# Design review: a nanobody against a tyrosine phosphatase domain protein

## The starting design and how it sat

The starting design was a 117-residue nanobody (VHH) modeled against a tyrosine-specific protein phosphatase domain-containing protein from Candidatus Endolissoclinum faulkneri, possibly a single domain of it. All structures and binding outcomes here were computed, not measured.

Target sequence: MLVDHGFLRILFFNKRRVDGDLWRSAQPSPAHLQKIKAEGFKTILNLRGSRNDATYILERAACTELKLNLVDFRIRSRSASNKLTMLASIDIWKTLEYPVLMHCKSGSDRTGFMATMYLWQHKKVPLRQAMNHLSLRYGHVKQAKTGVIDFFYEQYLQAEKESGIGFRKWVETIYDRDAMDAAFKQKSRANILINWILRRE

Starting nanobody: QVQLQESGGGLVQPGGSLRLSCAASGSISSINNAGWYRQAPGKQREPVAISPSGSIPNYAEPVKGRFTISRDNAQNKVYLQMNSLKPEDTAVYYCWLELSEGEEESWGQGTQVTVSS

The two are predicted to dock like this:
């Protein structure tokens, strides 16, 4: 018996609205994509990236048949992404044809990160308000590792507060993926926020 | 497992052009993001350009309009066309690939670009 609304979302693709132009989900099946096309969507933004597994191959084939624009843009979920990827995540929204369905594997972590970036950088929603889309209410079995996504935004907020640096420049000149991962790992061991290592050393 | 080899670097006058090439070999799975970084003497390695799969390229501000990244997925090659070169473009340029989920990124050995003023 399916009684939990969160559990039903997992079973039924975990599709959620971000705004009138952008929706987020788990990885769609071909049947899901047929319905998505019928609903008038133009683009599928695949945050898992191109893959050699059956689920991606079927997704690509279905998008081709249905004339949905498939955009593969890989984002990491359990560690910080490369600088180039972070810079691209600022600007990708201007290149897409809307409405967009963006997805990762489960629809929880990478979609939350990118929904925040969309609202913040593209729609000009203040970052703290945009971060409401980083919902920890989806199953959090791996929350400690995927919390690096929240930590990324919090680290920028601290840098902005201290120096007024813009986000793009912070990514270009200050952001260090390995230092971010190390600092997050230290925080996760209850070795608290004293470890904004770049700022205190 | 995956090995990257850059070529096309060298000495060039300000305002000149160079085309960098990166050839990938070895056990290549699905290539997702491809890009170029550079490192000037005494400075940190910095991003230059990225070519995501299925999306248009993105560029660092200092090179927008002057540099163009492209890729040939059939031959596993990535290119960087550098036009209107300036002395501040002098650096070692590194090719970078990000492979399918579960695989690490790969880096080339670098190629020197020198723009004399």
């Amino acid at each position: 018996m399916l009684v939990d609304h969160g559990f039903l979302r997992i079973l039924f693709f975990n599709k959620r609205r971000v705004d009138g132009d952008l929706w987020r989900s788990a990885q769609p099946s071909p049947a899901h994509l047929q319905k998505i096309k019928a609903e008038g969507f133009k683009t599928i933004l695949n945050l898992r990236g191109s893959r050699n597994d059956a689920t991606y191959i079927l997704e690509r084939a279905a998008c081709t048949e249905l004339k949905l624009n498939l955009v593969d843009f890989r984002i990491r979920s359990r560690s910080a992404s490369n600088k180039l990827t972070m810079l691209a995540s600022i600007d990708i929204w201007k290149t897409l044809e809307y409405p967009v369905l963006m997805h990762c594997k489960s629809g929880s972590d990478r979609t939350g990160f990118m929904a925040t970036m969309y609202l913040w950088q593209h729609k000009k929603v203040p970052l703290r308000q945009a971060m409401n889309h980083l919902s920890l209410r989806y199953g959090h079995v791996k929350q400690a590792k995927t919390g690096v996504i929240d930590f990324f935004y919090e680290q920028y907020l601290q840098a902005e507060k201290e120096s007024g640096i813009g986000f793009r420049k912070w990514v270009e000149t200050i952001y260090d993926r390995d230092a971010m991962d190390a600092a997050f790992k230290q925080k996760s061991r209850a070795n608290i926020l004293i470890n904004w290592i770049l700022r205190r050393e | 497992q995956v090995q990257l080899q850059e070529s096309g670097g060298g000495l060039v006058q300000p305002g000149g052009s160079l085309r960098l090439s990166c050839a990938a070999s070895g056990s290549i799975s699905s290539i997702n993001n491809a890009g170029w970084y550079r490192q000037a003497p005494g400075k940190q390695r910095e991003p230059v350009a990225i070519s995501p799969s299925g999306s248009i390229p993105n560029y660092a501000e200092p090179v927008k309009g002057r540099f163009t990244i492209s890729r040939d997925n059939a031959q596993n090659k990535v290119y960087l066309q550098m036009n209107s070169l300036k002395p501040e473009d002098t650096a070692v340029y590194y090719c970078w690939l990000e492979l399918s989920e579960g695989e690490e990124e790969s880096w080339g050995q670098g190629t020197q670009v020198t723009v004399s003023s």

Residues are numbered sequentially along each chain, not by an antibody scheme.

The nanobody's CDR1 lay against a target loop, with Ser30 and Asn32 hydrogen bonding to target Ser50, while Asn33 bonded to target Thr85 in a helix. Binder Tyr37, Pro47, Ile50 and Trp96 gathered around target Leu84. CDR2 ran along the target strand at Asp72 and Phe73 and met the helix at Ala88, Asp91 and Thr95. In CDR3, Glu98 formed salt bridges with target Arg74 and Arg76, Glu101 with target Arg48 and Arg51, and Glu105 with target Arg177.

In each round, a script made an edit to the incumbent, the best nanobody so far, and the result was compared with that incumbent.

## The target helix around Leu84 and Ala88

Round 1 made the CDR2 edit Asn58Phe, which ranked far higher than the starting design. Asparagine had touched target Ala88 and hydrogen bonded to Asp91. Phenylalanine gave up that bond but lay across target Ala88, Asp91, Ile92 and Thr95, suggesting that covering this partly nonpolar helix face was worth more than the polar contact. Hydrogen bonds also shifted elsewhere, with binder Ser53 moving from target Asp72 to Ser50. Phe58 was carried forward.

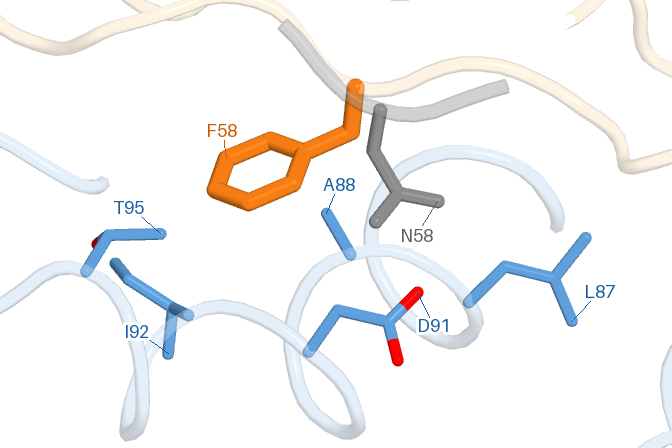
Asn58Phe beside target Leu87, Ala88, Asp91, Ile92 and Thr95, with the old side chain gray, the new one orange and target residues blue. Only one of the repeated predictions is pictured each time, with dashes for its possible hydrogen bonds; some don't hold up in repeat predictions, and the text doesn't count them.

In round 2, Trp96Tyr in CDR3 was predicted to impair binding. Tryptophan had rested against target Asn82 and Leu84, whereas tyrosine offered only a hydrogen bond to Asn82. The smaller ring probably left the leucine less well covered, and the incumbent kept Trp96.

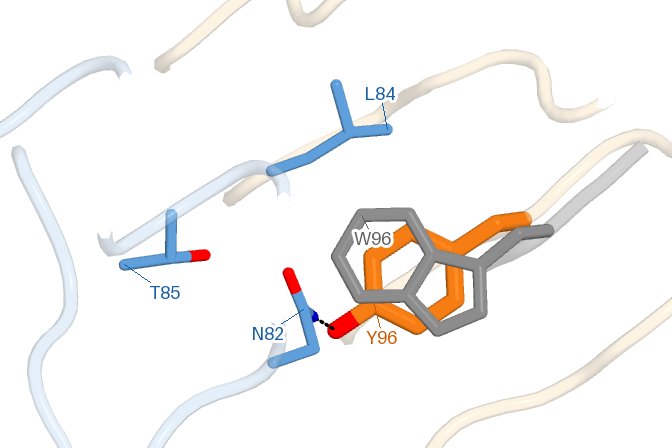
Trp96Tyr with target Asn82, Leu84 and Thr85.

Phe58His, in round 3, ranked lower than the incumbent. Histidine still met target Ala88, Asp91 and Ile92 but no longer reached Thr95. A smaller, more polar ring seemed a poorer match for this surface, so phenylalanine stayed.

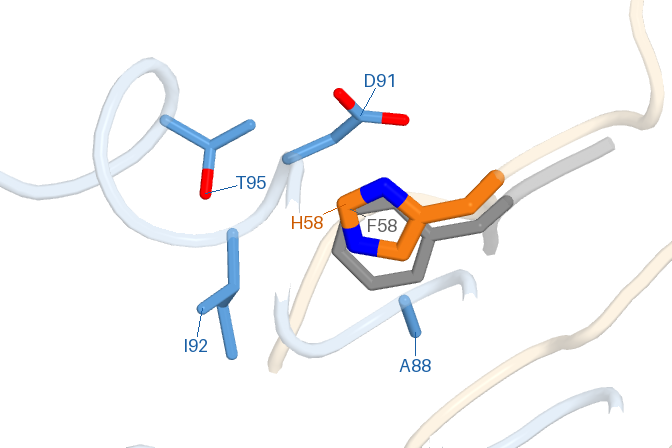
Phe58His with target Ala88, Asp91, Ile92 and Thr95.

Round 4 tried Ile56Tyr in CDR2, and predicted binding was essentially unchanged. Both side chains leaned on target Thr95, and the larger aromatic one found no additional partner. The edit was not adopted.

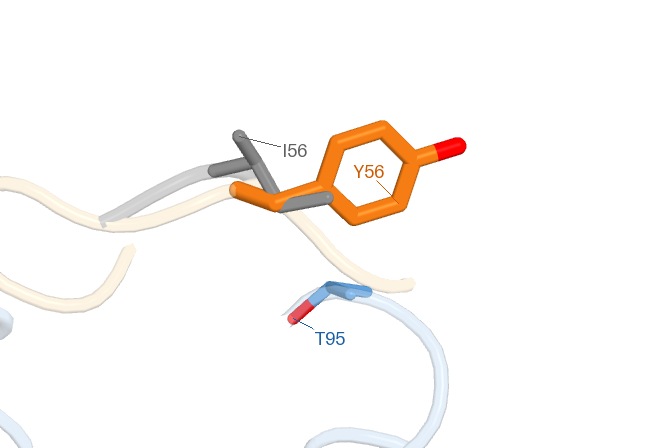
Ile56Tyr next to target Thr95.

Gly35Pro, the CDR1 edit of round 5, was far inferior by the score. Glycine had only grazed target Leu84, and the proline variant could not be placed reliably on the target, leaving no new contacts to interpret. Proline restricts the backbone and removes its amide hydrogen, so it may have disturbed the nanobody's own structure. Gly35 was retained.

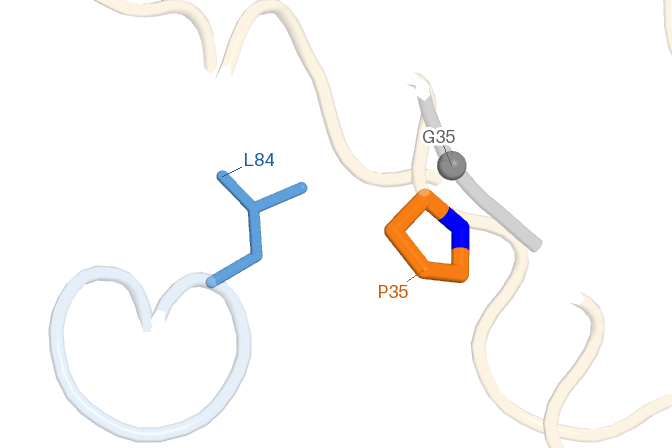
Gly35Pro near target Leu84.

## Target Arg74 and the Ser50 loop

Round 6 introduced Leu99Phe in CDR3, and predicted binding improved. Leucine had made marginal contact with target Arg74; after the edit, the backbone of binder residue 99 hydrogen bonded to that arginine, while binder Ser100 lost its bond to the backbone of target Ser50. The ring itself gained no packing partner, so the contacts did not clearly explain the result, though an effect on loop shape is possible. Phe99 joined Phe58 in the incumbent.

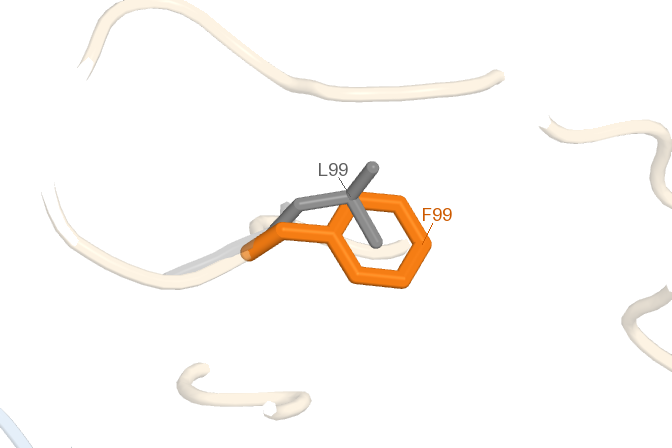
Leu99Phe, with no target residue near enough to be drawn.

With Ser53Phe in CDR2, round 7 ranked about level with the incumbent. A hydrogen bond to target Ser50 gave way to packing against Ser50 and Asp72. Elsewhere, binder Glu103 gained a salt bridge to target Arg74 as binder Glu101 lost one to target Arg51. The exchanges may have roughly canceled, and Ser53 stayed.

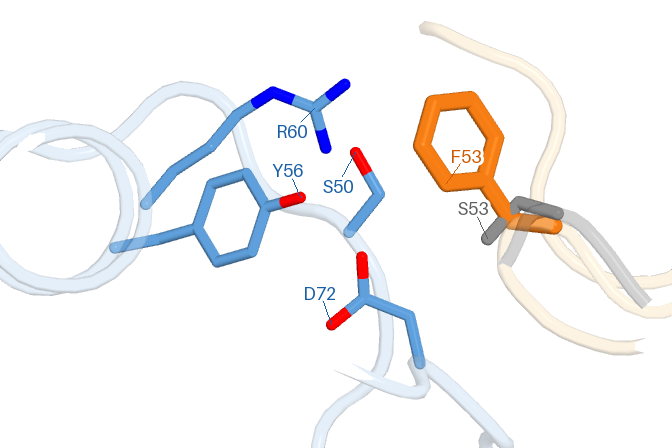
Ser53Phe among target Ser50, Tyr56, Arg60 and Asp72.

Round 8 tested Glu98Val in CDR3, which was predicted to impair binding severely. Glutamate had formed salt bridges with target Arg74 and Arg76. Valine still touched Arg74 but could not pair with either positive charge, the likely cause of the drop. The edit was discarded.

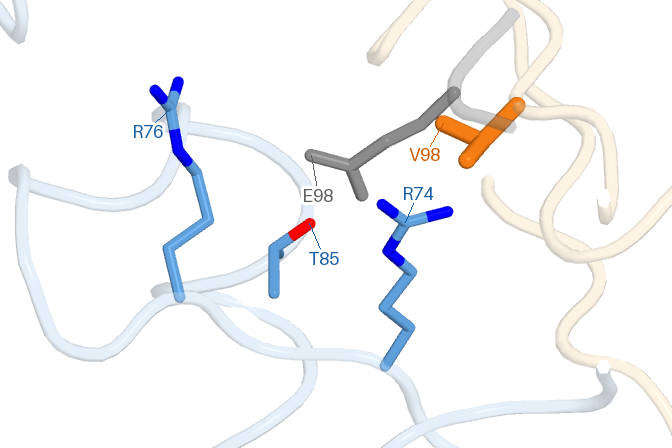
Glu98Val with target Arg74, Arg76 and Thr85.

Glu98Leu followed in round 9 and also ranked far lower. Leucine likewise kept contact with target Arg74 without the salt bridges, and binder Tyr37 lost its hold on target Asn82. Since a side chain closer to glutamate in size did not help, the missing charge was the simplest explanation for both rounds. Glu98 remained.

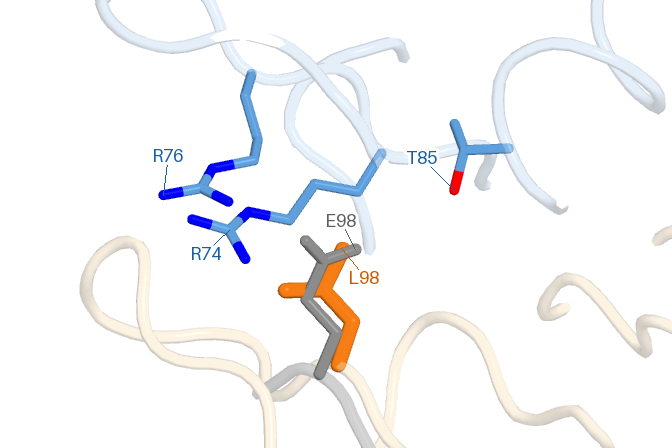
Glu98Leu with target Arg74, Arg76 and Thr85.

In round 10, the CDR1 edit Asn32Val reduced predicted binding. Asparagine had fitted against target Gly49 and Arg74 while hydrogen bonding to Ser50, including its backbone. Valine, whose side chain cannot hydrogen bond, kept only the Arg74 contact, and the salt bridge from binder Glu101 to target Arg51 also disappeared. The loop appeared to favor a polar partner here, and Asn32 was kept.

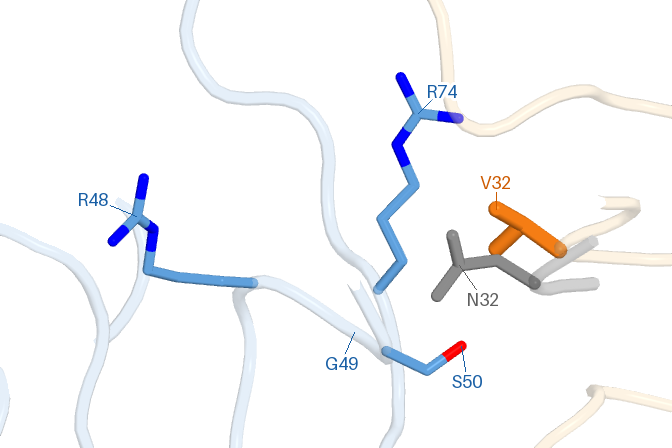
Asn32Val beside target Arg48, Gly49, Ser50 and Arg74.

Round 11 made the nearby edit Ser30Ile, which was superior by the score. In the incumbent, serine had merely brushed target Asn52, whereas isoleucine settled against Ser50, Arg51 and Asn52. Even polar residues offer carbon surface for packing, and covering it apparently outweighed the loss of a hydrogen bond from binder Asn32 to target Ser50 and of the salt bridge from binder Glu101 to target Arg51. The incumbent now carried Ser30Ile + Asn58Phe + Leu99Phe.

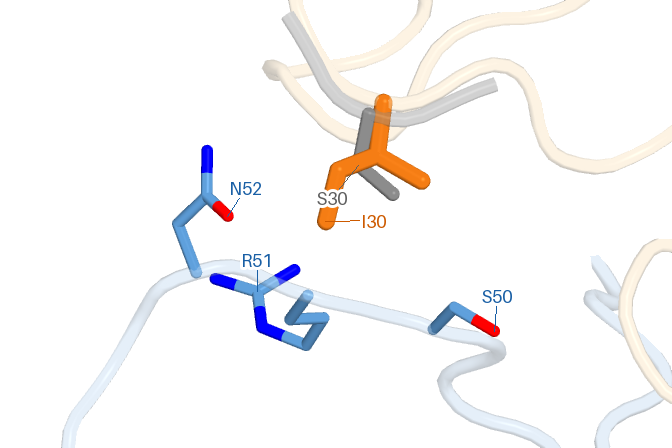
Ser30Ile beside target Ser50, Arg51 and Asn52.

## The helix face and the neighboring strand

Phe58Glu, in round 12, greatly reduced predicted binding. Of the helix residues that phenylalanine had covered, glutamate touched only target Ala88, and its negative charge may have been unwelcome near target Asp91. Losses spread across the interface: binder Gly54 gave up its backbone bond to target Asp72, and binder Glu103 its backbone bond and packing with target Arg76. The incumbent stood.

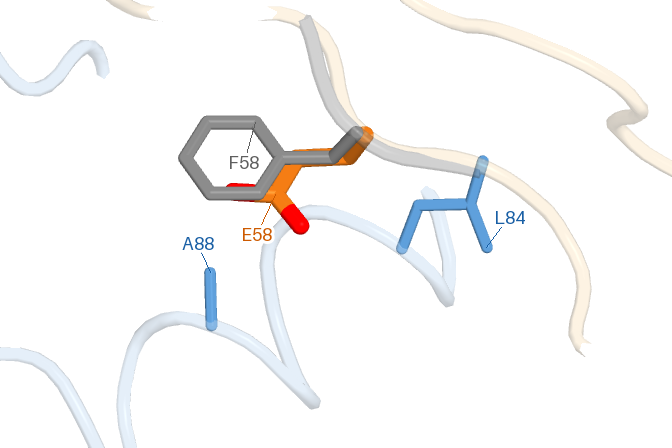
Phe58Glu with target Leu84 and Ala88, the previous binder superimposed on the new pose.

Round 13 tried Asn33Ser in CDR1, and the variant ranked far lower. Asparagine had linked the target's strand and helix through hydrogen bonds to the Arg74 backbone and to Thr85. Serine made no lasting contact with the target. Although also polar, it was presumably too short to span that gap, and Asn33 stayed.

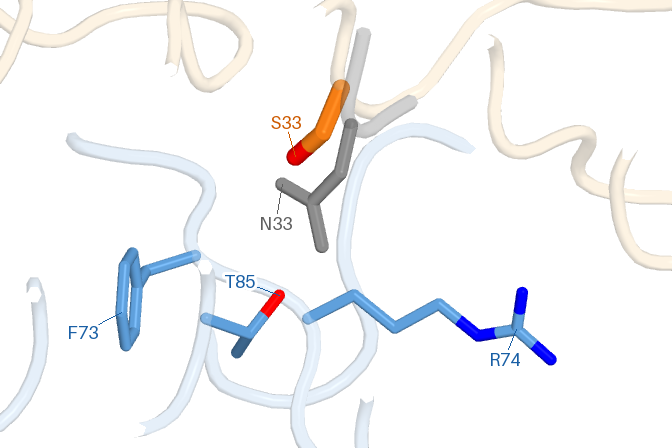
Asn33Ser with target Phe73, Arg74 and Thr85.

## The basic patch around target Arg76 and Arg177

The CDR3 edit Glu103Asp left predicted binding about the same in round 14. Aspartate preserved the backbone bond and packing with target Arg76 and the hydrogen bond to Ser79, while its salt bridge went to Arg74 instead of Arg76. With neighboring arginines available, either acid seemed able to find a partner. The incumbent kept Glu103.

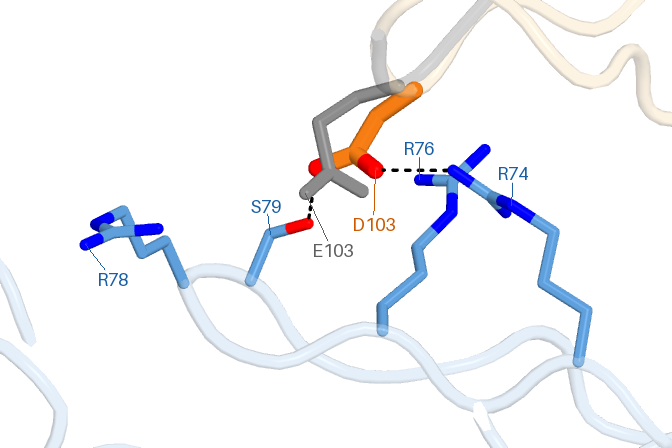
Glu103Asp among target Arg74, Arg76, Arg78 and Ser79.

Round 15 brought Glu105Ala, also in CDR3, which was far inferior by the score. Glutamate had formed salt bridges with target Arg76 and Arg177, while alanine scarcely reached Arg76. Binder Glu104 picked up a bridge to Arg177, but binder Glu98 and Glu103 lost some of their contacts. Removing both charge and reach probably loosened this part of the loop, and the edit was dropped.

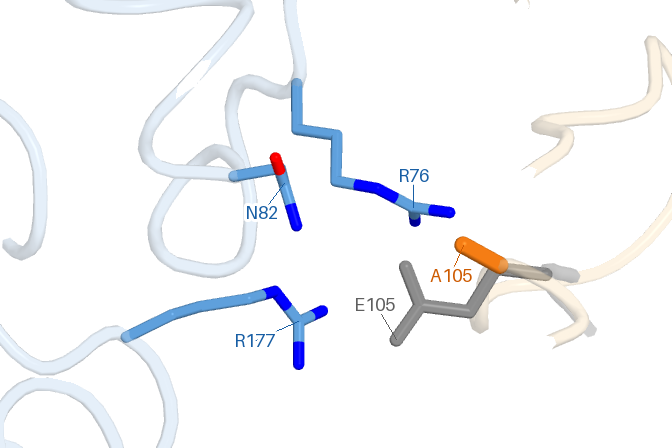
Glu105Ala with target Arg76, Asn82 and Arg177.

In round 16, Glu105Trp ranked lower than the incumbent. Tryptophan replaced the salt bridges with packing against target Arg76, Asn82 and Arg177. Aromatic rings can lie favorably against arginine, which may explain why the penalty was smaller than with alanine, but packing did not appear to substitute for the charge. Glu105 was retained.

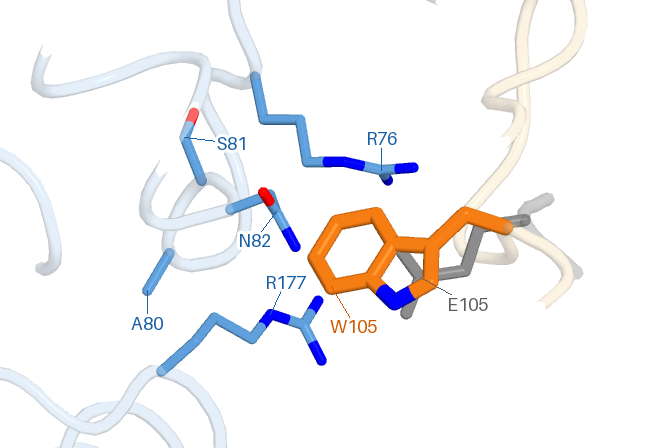
Glu105Trp with target Arg76, Ala80, Ser81, Asn82 and Arg177.

## The surfaces at target Ala88 and Gly49

Phe58Gly, the edit of round 17, was predicted to impair binding. With the ring gone, the position had no stable contact with the target helix, although binder Phe99 regained a backbone bond to target Arg74. The penalty was milder than with glutamate, suggesting that an acid on this surface cost more than leaving it uncovered. Phe58 stayed in place.

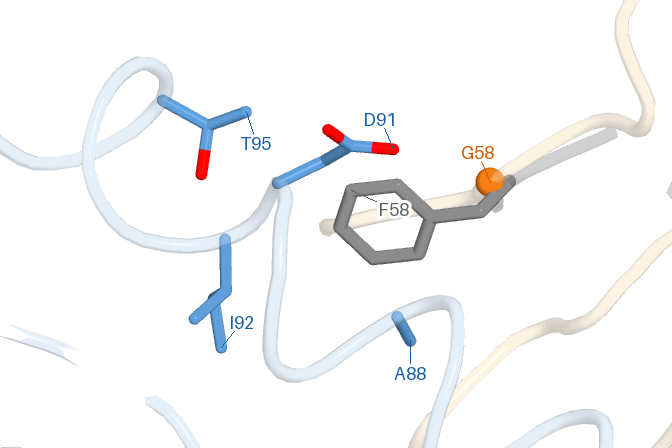
Phe58Gly with target Ala88, Asp91, Ile92 and Thr95.

Round 18 tested Asn32Leu, and predicted binding was sharply reduced. Leucine matched asparagine's packing against target Gly49, Ser50 and Arg74 but could not bond to the Ser50 backbone. Binder Glu98 also lost packing with target Arg74, and binder Glu103 its backbone bond and packing with target Arg76. Together with the valine result, this suggested that the amide's hydrogen bonding mattered beyond filling the space. The edit was not kept.

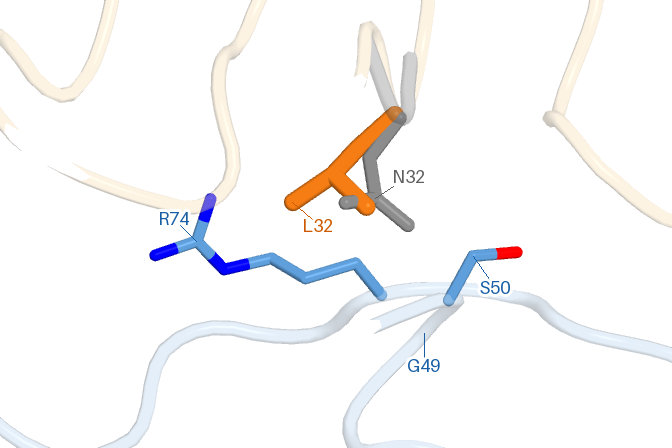
Asn32Leu beside target Gly49, Ser50 and Arg74.

## The whole interface

The best design overall was Ser30Ile + Asn58Phe + Leu99Phe. It ranked far higher than the starting nanobody, and its interface was predicted with confidence.

Final nanobody: QVQLQESGGGLVQPGGSLRLSCAASGSISIINNAGWYRQAPGKQREPVAISPSGSIPFYAEPVKGRFTISRDNAQNKVYLQMNSLKPEDTAVYYCWLEFSEGEEESWGQGTQVTVSS

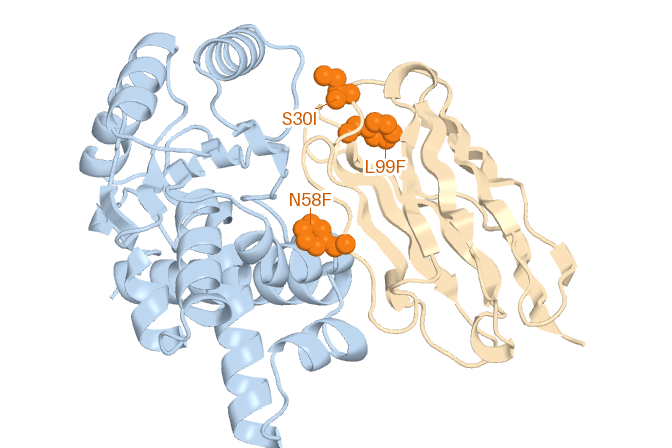
The final complex, with the target pale blue, the binder pale orange and the side chains changed by Ser30Ile + Asn58Phe + Leu99Phe as orange spheres.

On the target helix, the predictions favored large aromatic side chains from the binder: phenylalanine at 58 over target Ala88 and Ile92, and tryptophan at 96 beside target Leu84. Isoleucine at binder position 30 added useful packing on the target's Ser50 loop. Phenylalanine at binder position 99 was also favored, for unclear reasons, since even its backbone bond was absent from the final model.

The polar part of the interface favored asparagine at binder positions 32 and 33, where it could bond to the target backbone, and glutamate at 98 and 105, facing target Arg74, Arg76 and Arg177. Binder position 103 accepted either acid, and aromatic rings at 53 and 56 brought no predicted gain. By these predictions, a binder should avoid uncharged replacements at 98 and 105, aliphatic residues at 32, a shorter side chain at 33, proline at 35, and small, polar or especially acidic residues at 58.